Reshaping a minibinder for a Geodermatophilus uracil DNA glycosylase superfamily protein

Our target is a uracil DNA glycosylase superfamily protein from an unclassified Geodermatophilus: MSAPPRVRGVRNRLAYAEGTLLDERIVPGSVTARHARLGEPHVAELNRWARDVAAAERRRVPFLDPESGGAAARVLVLLQDPSEVAAHGSRLISRHNNDMTAANTHRISTEVGLPHATTVHWNVVPWWVADPAIPAGERLGLSAAARRARPHLGTLLGLLPDVRVVVLLGRLAQQAWDASGLRPGSREVLRAPHPSPQAIHQTDPATGRRNGDVLRDVLAEAAAQVR

Our starting binder is a helical protein of 78 residues: MMTEEEIREELLELLEEVLRNAREFGLYDEDNDRINKAGVRKILKLYYKDEFEEEDYPRVERALDEFMDNLLEYFRRR

A model of the two together, with the target as the first chain:
């Protein structure tokens, strides 16, 4: 069995093969076409919320992906804050973005039967905390940013009435969630390693388990809980 | 097998992704305004399995040497 040929600049090979990759350099029109759908019923209120947060905080806030479950999602998947690709490239939070974190998230979620339509992907802090466009005197550390973001995250949870499971990916997302003080209500909160290559290729010496395998098991558990 | 130009372009994109996460992974010393060069190289190797064929790794390492003196410049652009 041969591996598929590499395509230059494609990090998210599964999204590329599916025709869902969000990268205008690779697939011209891909981001534009996805942005044309920001007003679809399942994401319209969420994306109005994202605009309101951007205005209130005076920060760049990307949009929620119409390929996700949006308001019908049963699993909310959180990283700490937007990546540069999400903040300045596609301007969407999506497992279809062309970066290794999105690629691993999409691949592993697909492998365990957690479809994009069952999930919504977002961040504990809606804006890129380390964005160089933020003046140095205005830039907050992650914990302070998470406390400032708490009311917004609380509003977001109210817009996601069907979410029963929240998955926190990576130690910094988990620290930001804890620092925010947000209570999940009846939702279960699961904690998993970060999907970046730095994290998934590491082995926990205490358990002997690879972080990628733990991530896979947690995403599989999320999928099982919302069936 | 990739060309030298393809290797350089892919490597720069991966390097910028590593540097974007430099604070998360402890690669940036804020007090001294320095990037841990050995740490960057070590972490970048974790991407190699996903982005390059093993036959290209020595040329990838050689191309990376060309970027090492400018890490702070690349970091600041992120």
């Amino acid at each position: 069995m041969s591996a598929p040929p590499r395509v230059r600049g494609v990090r998210n090979r599964l999204a590329y093969a599916e025709g869902t990759l969000l990268d205008e350099r690779i697939v011209p029109g891909s981001v534009t076409a996805r942005h044309a759908r920001l007003g679809e019923p399942h994401v319209a209120e969420l994306n109005r919320w994202a605009r309101d947060v951007a205005a209130a905080e005076r920060r760049r806030v990307p949009f929620l992906d119409p390929e996700s479950g949006g308001a019908a999602a049963r699993v909310l998947v959180l990283l700490q804050d937007p990546s540069e690709v999400a903040a300045h490239g596609s301007r969407l939070i999506s497992r279809h973005n062309n970066d290794m974190t999105a690629a691993n998230t999409h691949r592993i979620s697909t492998e365990v039967g957690l479809p994009h339509a069952t999930t919504v992907h977002w961040n504990v802090v809606p804006w890129w905390v380390a964005d160089p466009a933020i003046p140095a005197g205005e830039r907050l550390g992650l914990s302070a940013a998470a406390r400032r973001a708490r009311p917004h995250l609380g509003t977001l949870l109210g817009l996601l009435p069907d979410v029963r499971v929240v998955v926190l990916l990576g130690r910094l997302a988990q620290q930001a969630w804890d620092a925010s003080g947000l209570r999940p209500g009846s939702r279960e909160v699961l904690r998993a390693p970060h999907p970046s290559p730095q994290a998934i290729h590491q082995t926990d010496p205490a358990t002997g388990r690879r972080n990628g395998d733990v991530l896979r098991d947690v995403l599989a558990e999320a999928a099982a809980q919302v069936r | 097998m990739m060309t030298e130009e393809e290797i350089r372009e892919e490597l720069l994109e991966l390097l910028e992704e590593v540097l974007r996460n430099a604070r998360e992974f402890g690669l940036y010393d804020e007090d001294n305004d320095r990037i841990n060069k050995a740490g960057v190289r070590k972490i970048l190797k974790l991407y190699y399995k996903d982005e390059f064929e093993e036959e290209d790794y020595p040329r990838v390492e050689r191309a990376l040497d060309e970027f090492m003196d400018n890490l702070l410049e690349y970091f600041r652009r992120r």

At the site, the binder's first helix presents glutamates to target Arg8, Arg11 and Arg25 and passes over target Met100. Its second helix meets target Pro197, Gln198 and His201. Every structure and every change in binding here is computed, with nothing measured at the bench. Each variant is built on the best design so far, which we call the working design.

We begin with asparagine in place of Leu14, serine in place of Glu16 and proline in place of Leu72. Only Leu14 has a steady partner, target Arg11. With these replacements, the binder is predicted to grip more loosely, and no reliable pose emerges. Lost packing or a proline in the fourth helix could be responsible, but we cannot separate the three changes.

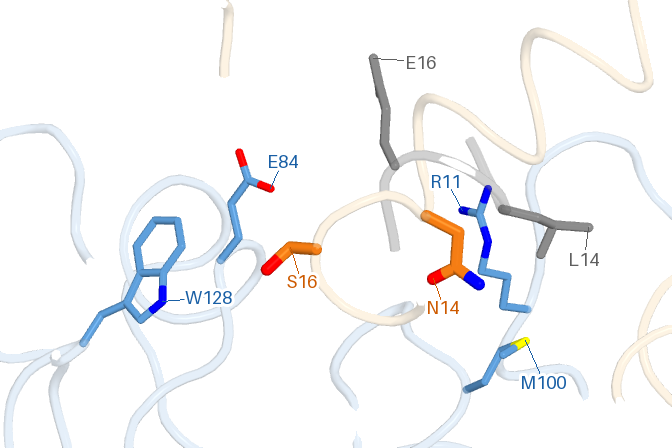
Asparagine replaces Leu14 and serine replaces Glu16, with old side chains gray, new ones orange, and target Arg11, Glu84, Met100 and Trp128 blue. Only one of the repeated predictions is pictured each time, with dashes for its possible hydrogen bonds; a bond that most other predictions lack is treated as absent in the text.

Next comes asparagine in place of Glu24, which rests against target Leu172 from the first helix. The modelled interface becomes weaker. The binder's placement is now uncertain, perhaps because the shorter side chain cannot keep that contact.

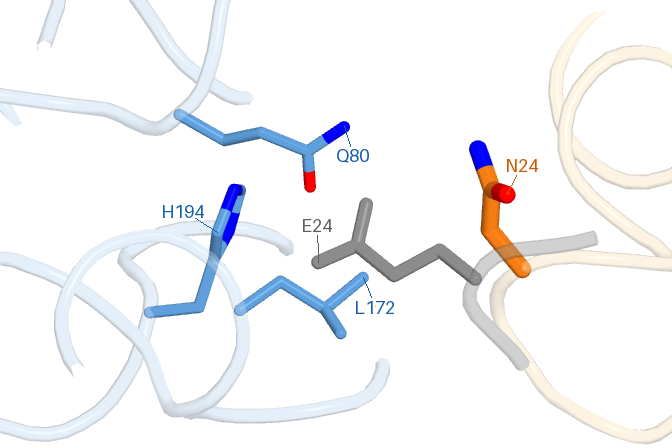
Asparagine replaces Glu24, near target Gln80, Leu172 and His194.

On the second helix, we try glutamine in place of Glu51, which forms a salt bridge with target Arg11 and a backbone hydrogen bond to target Arg6. Predicted potency stays about equal, so the starting design remains the working design. Glutamine hydrogen-bonds to target Arg11, and binder Met2 and Glu6 pick up target Arg8, which may offset the lost charge.

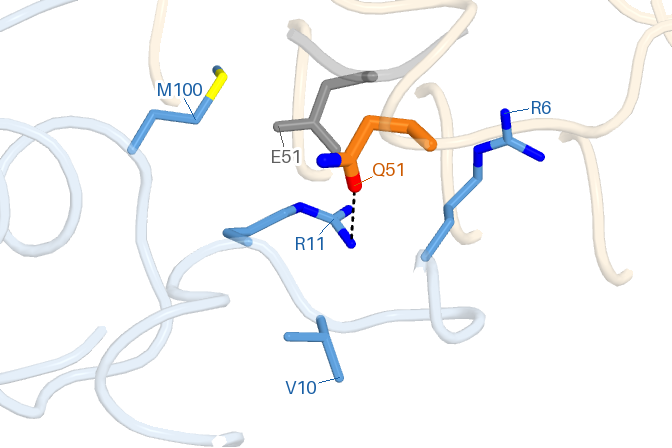
Glutamine replaces Glu51, near target Arg6, Arg11 and Met100.

Now consider leucine in place of Lys49, a second-helix residue with no lasting target contact. The binder is expected to grip far more tightly, and this becomes the working design. Leucine has no steady partner either, so the effect seems indirect. Binder Glu6 takes over from Glu9 in pairing with target Arg8, Glu17 gains contacts with target Asp99 and Thr101, and Leu46 leaves target His201.

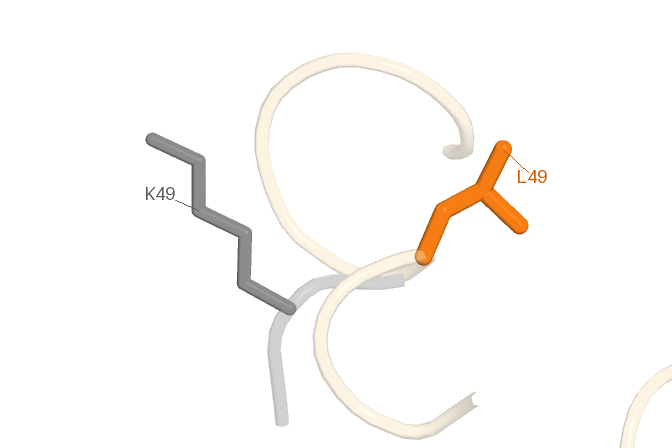
Leucine replaces Lys49, with the old binder overlaid on the new pose and no target residue close enough to draw.

The next variant has glutamine in place of Tyr48. In the working design, this ring lies against target Met100 and Pro197 and hydrogen-bonds to Gln198, as binder Tyr47 does in the starting design. The computed interface becomes much weaker, with no dependable pose. Glutamine can hydrogen-bond, but probably cannot cover that nonpolar patch as a ring does.

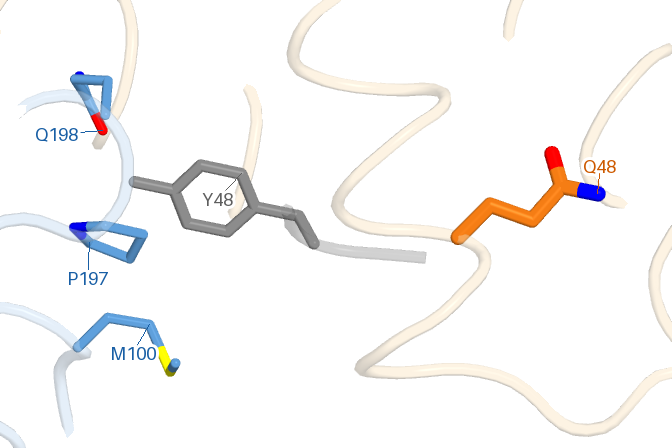
Glutamine replaces Tyr48, overlaid on the earlier pose beside target Met100, Pro197 and Gln198.

What about aspartate in place of Glu51, which now pairs with target Arg11 and Arg13? Predicted potency falls sharply, and the binder finds no clear position. The charge is unchanged and the side chain one carbon shorter. Since glutamine is tolerated in the starting design, reach may matter more here than charge.

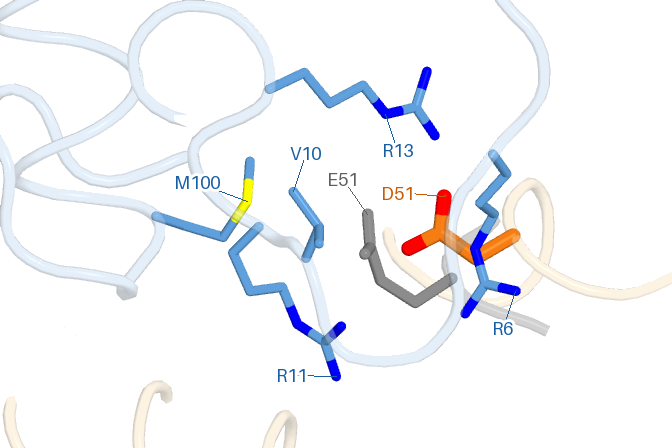
Aspartate replaces Glu51, near target Arg6, Arg11 and Arg13.

Back on the first helix, we put serine in place of Glu17. This glutamate lies against target Asp99, despite their like charges, and hydrogen-bonds to the backbone of target Met100 and Thr101. The binder is predicted to hold far more loosely, without a trustworthy pose. Serine is probably too short for those bonds, which appear to outweigh any repulsion.

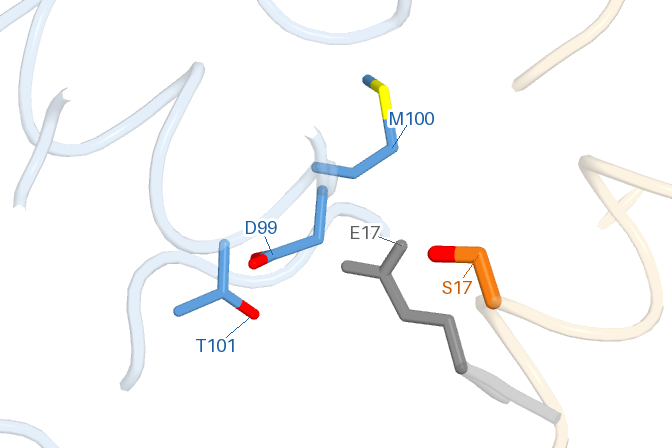
Serine replaces Glu17, near target Asp99, Met100 and Thr101.

Then comes leucine in place of Glu10, which lies along target Arg11 and forms a salt bridge with it. The modelled interface weakens greatly, and the placement becomes unreliable. Leucine offers packing but no charge, so the salt bridge is the likely loss.

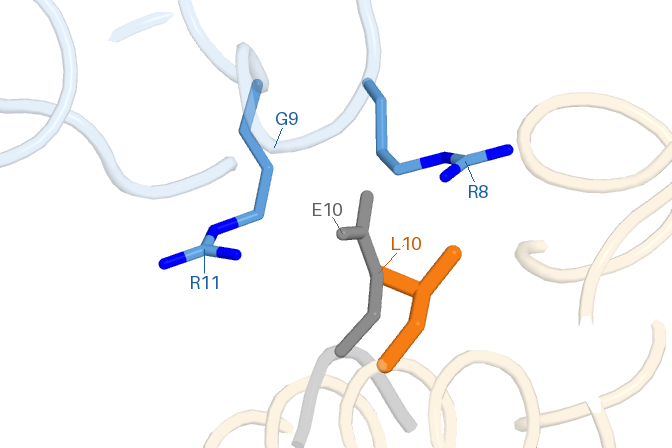
Leucine replaces Glu10, near target Arg8, Gly9 and Arg11.

On the second helix, we try threonine in place of Ile43, which touches target Gln198. This is predicted to make the binder more potent, and we carry it forward. Threonine touches the same residue. A smaller, polar neighbor may suit that glutamine, though the contacts do not explain the gain.

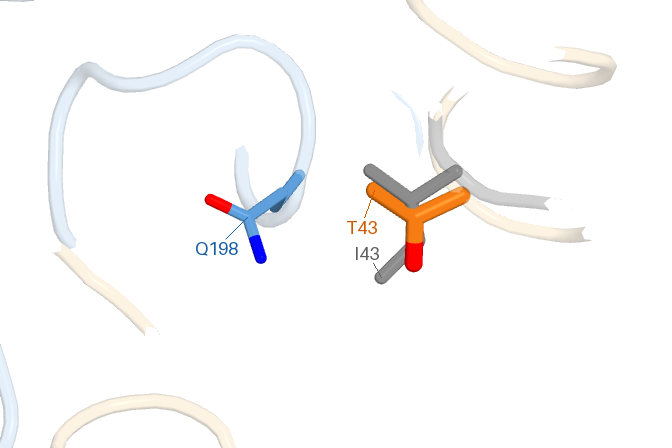
Threonine replaces Ile43, beside target Gln198.

One turn along, we put phenylalanine in place of Leu46, which currently has no steady partner. The expected grip is looser, so leucine stays. The ring does reach target Pro197, Gln198 and His201, so the contacts leave this loss unexplained. Touching more of the target need not mean fitting it better.

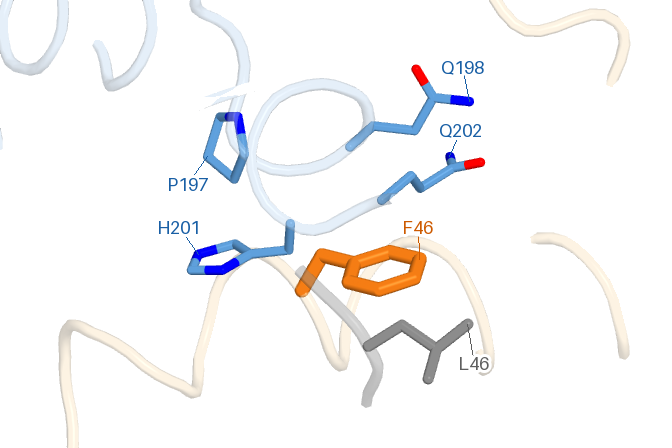
Phenylalanine replaces Leu46 near target Pro197, Gln198 and His201, with the old binder overlaid on the new pose.

Another variant combines phenylalanine in place of Leu46 with aspartate in place of Asn21 and glutamate in place of Phe25. From the first helix, Asn21 grazes target Thr101, His194, Ser196 and Gln198, while Phe25 rests on target His194, Gln198 and Ala199. The computed interface becomes far weaker, with no convincing pose. Burying two new acids may be costly, although no single replacement can be blamed.

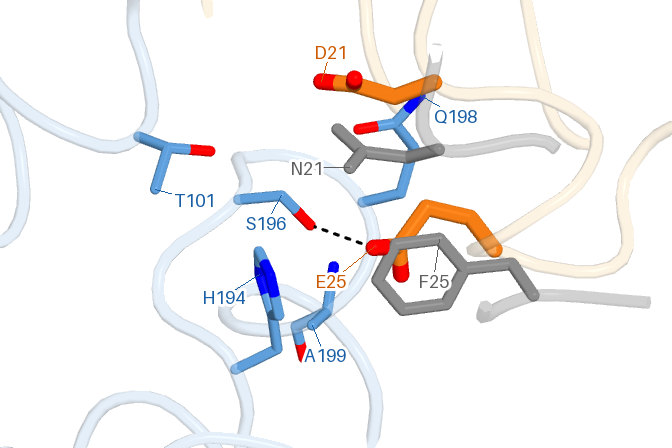
Glutamate replaces Phe25 and aspartate replaces Asn21, near target Thr101, His194 and Gln198.

Now take leucine in place of Glu13, asparagine in place of Glu24 and phenylalanine in place of Leu46. Glu13 pairs with target Arg11 and Arg25, Glu24 engages target Gly170, Arg171, Leu172 and His194, and Leu46 has no regular partner. Predicted potency rises, and all three enter the working design.

The pose shifts. Leu13 only brushes target Arg8 and Gly9, Asn24 hydrogen-bonds to target Asp81 and Trp128, and Phe46 covers target Pro197, Gln198, His201 and Gln202. Binder Arg23 trades target Arg171 for Pro132, and binder Glu30 pairs with target Arg139. Two of these replacements lose when tried alone, so their value probably depends on the new pose, and the credit belongs to the combination.

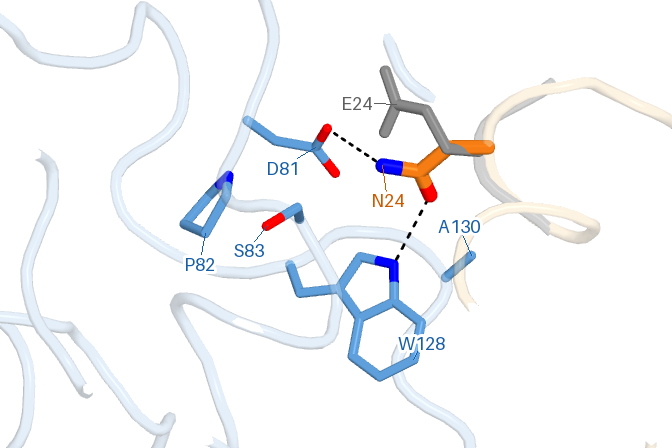
Asparagine replaces Glu24 near target Asp81, Ser83 and Trp128, with the old binder overlaid on the new pose.

In the loops, we try glutamate in place of Asp31, aspartate in place of Glu53 and tyrosine in place of Arg78. Asp31 has no steady partner, Glu53 pairs with target Arg6, and Arg78 with target Glu84. The binder is expected to grip about as tightly, and the working design stands. Asp53 keeps its salt bridge, while Glu31 and Tyr78 make no lasting contact, suggesting that the bridge from Arg78 is dispensable.

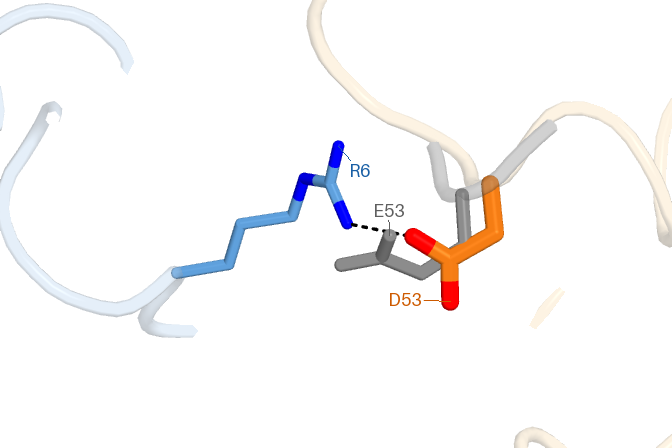
Aspartate replaces Glu53, beside target Arg6.

Next is aspartate in place of Asn21, which now just grazes target Ser83. The modelled interface becomes much weaker. Aspartate keeps that light touch, but binder Arg23 loses target Pro132 and binder Asn24 loses target Trp128. A negative charge may be unwelcome by the target stretch carrying Asp81 and Glu84.

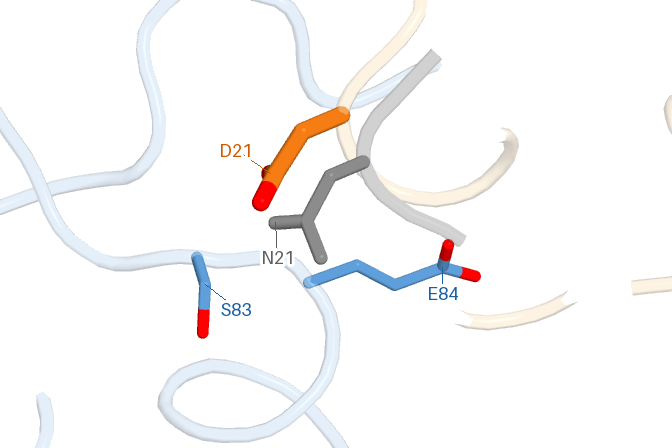
Aspartate replaces Asn21, near target Ser83 and Glu84.

We then combine asparagine in place of Leu14, serine in place of Glu16 and aspartate in place of Glu53. Leu14 leans on target Arg11, Glu16 has no steady partner, and Glu53 pairs with target Arg6. Predicted potency drops steeply, leaving no reliable pose. Asp53 appears in a tolerated variant, so suspicion falls on the helix replacements.

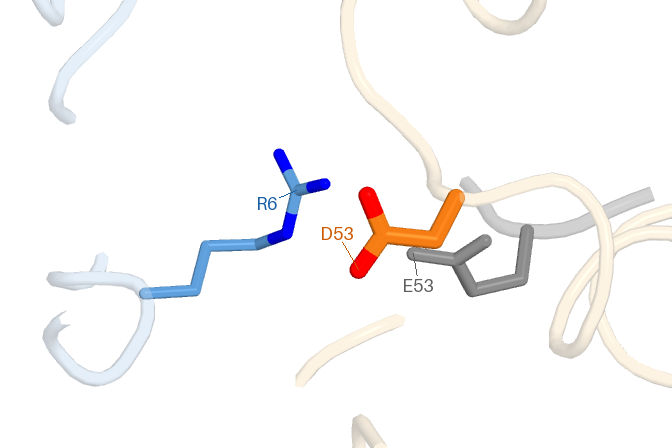
Aspartate replaces Glu53, shown with target Arg6.

A related variant has asparagine in place of Leu14 and aspartate in place of both Asn21 and Glu53, residues that touch target Arg11, Ser83 and Arg6 respectively. The expected grip is far looser, and the placement uncertain. Asp21 alone could account for this, so the cost of losing Leu14 stays unresolved.

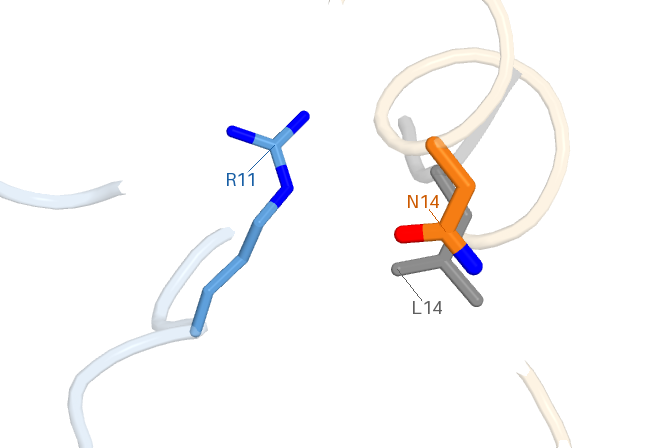
Asparagine replaces Leu14, beside target Arg11.

Now we put serine in place of Glu16, aspartate in place of Asn21 and glutamate in place of Phe25. Glu16 lacks a regular partner, Asn21 brushes target Ser83, and Phe25 rests on target Gln198. The computed interface is much weaker, with no settled pose. Again Asp21 may be enough to explain it, whatever the lost ring adds.

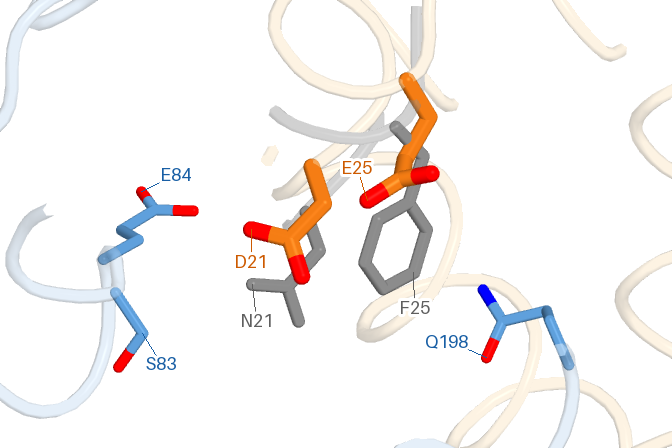
Glutamate replaces Phe25 and aspartate replaces Asn21, near target Ser83, Glu84 and Gln198.

Consider serine in place of Glu16 by itself, at a position with no lasting target contact. The binder is predicted to be far less potent and cannot be placed reliably. Contacts do not explain this. Serine favors helices less than glutamate does, so it may unsettle the first helix, here and in the earlier combinations.

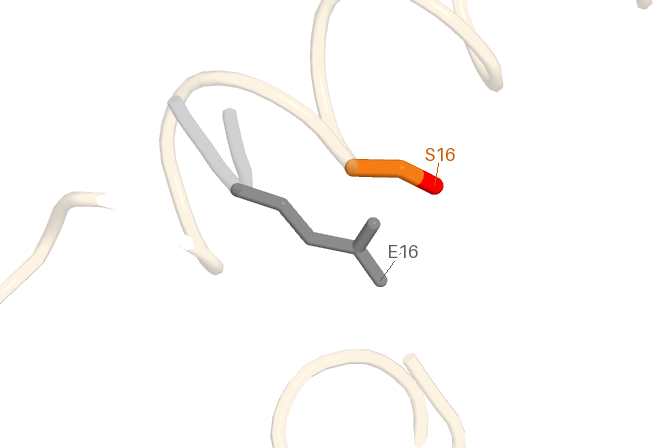
Serine replaces Glu16, with no target residue close enough to draw.

The best design overall therefore carries Leu13, Asn24, Thr43, Phe46 and Leu49. Its interface is modelled with confidence, and its predicted binding is far better than at the start. Here is its sequence: MMTEEEIREELLLLLEEVLRNARNFGLYDEDNDRINKAGVRKTLKFYYLDEFEEEDYPRVERALDEFMDNLLEYFRRR

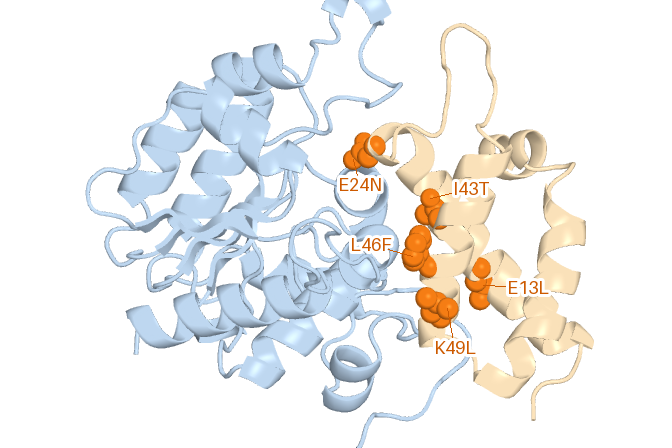
The final complex shows the target in pale blue and the binder in pale orange, with side chains that differ from the start as orange spheres.

So what does this target want? The predictions favor acids facing its arginine-rich stretch, especially binder Glu10 at target Arg11, and a long polar side chain at binder position 51. They favor Glu17 reaching the backbone of target Met100, and a tyrosine over target Met100 and Pro197, supplied by Tyr47 in the final pose. On the second helix they prefer threonine at 43 and leucine at 49, which ends up against target His201. They favor Leu13, Asn24 and Phe46 as a set, with the amide bonding to target Asp81 and Trp128 and the ring lying by target Pro197 and His201.

The predictions argue against shortening binder residues 17 or 51, removing the charge at 10, adding an acid at 21, or putting glutamine at 48. Keeping Leu14 and Phe25 nonpolar looks prudent, though neither is tested alone. They also disfavor serine at 16, a reminder that a residue can matter without steadily touching the target.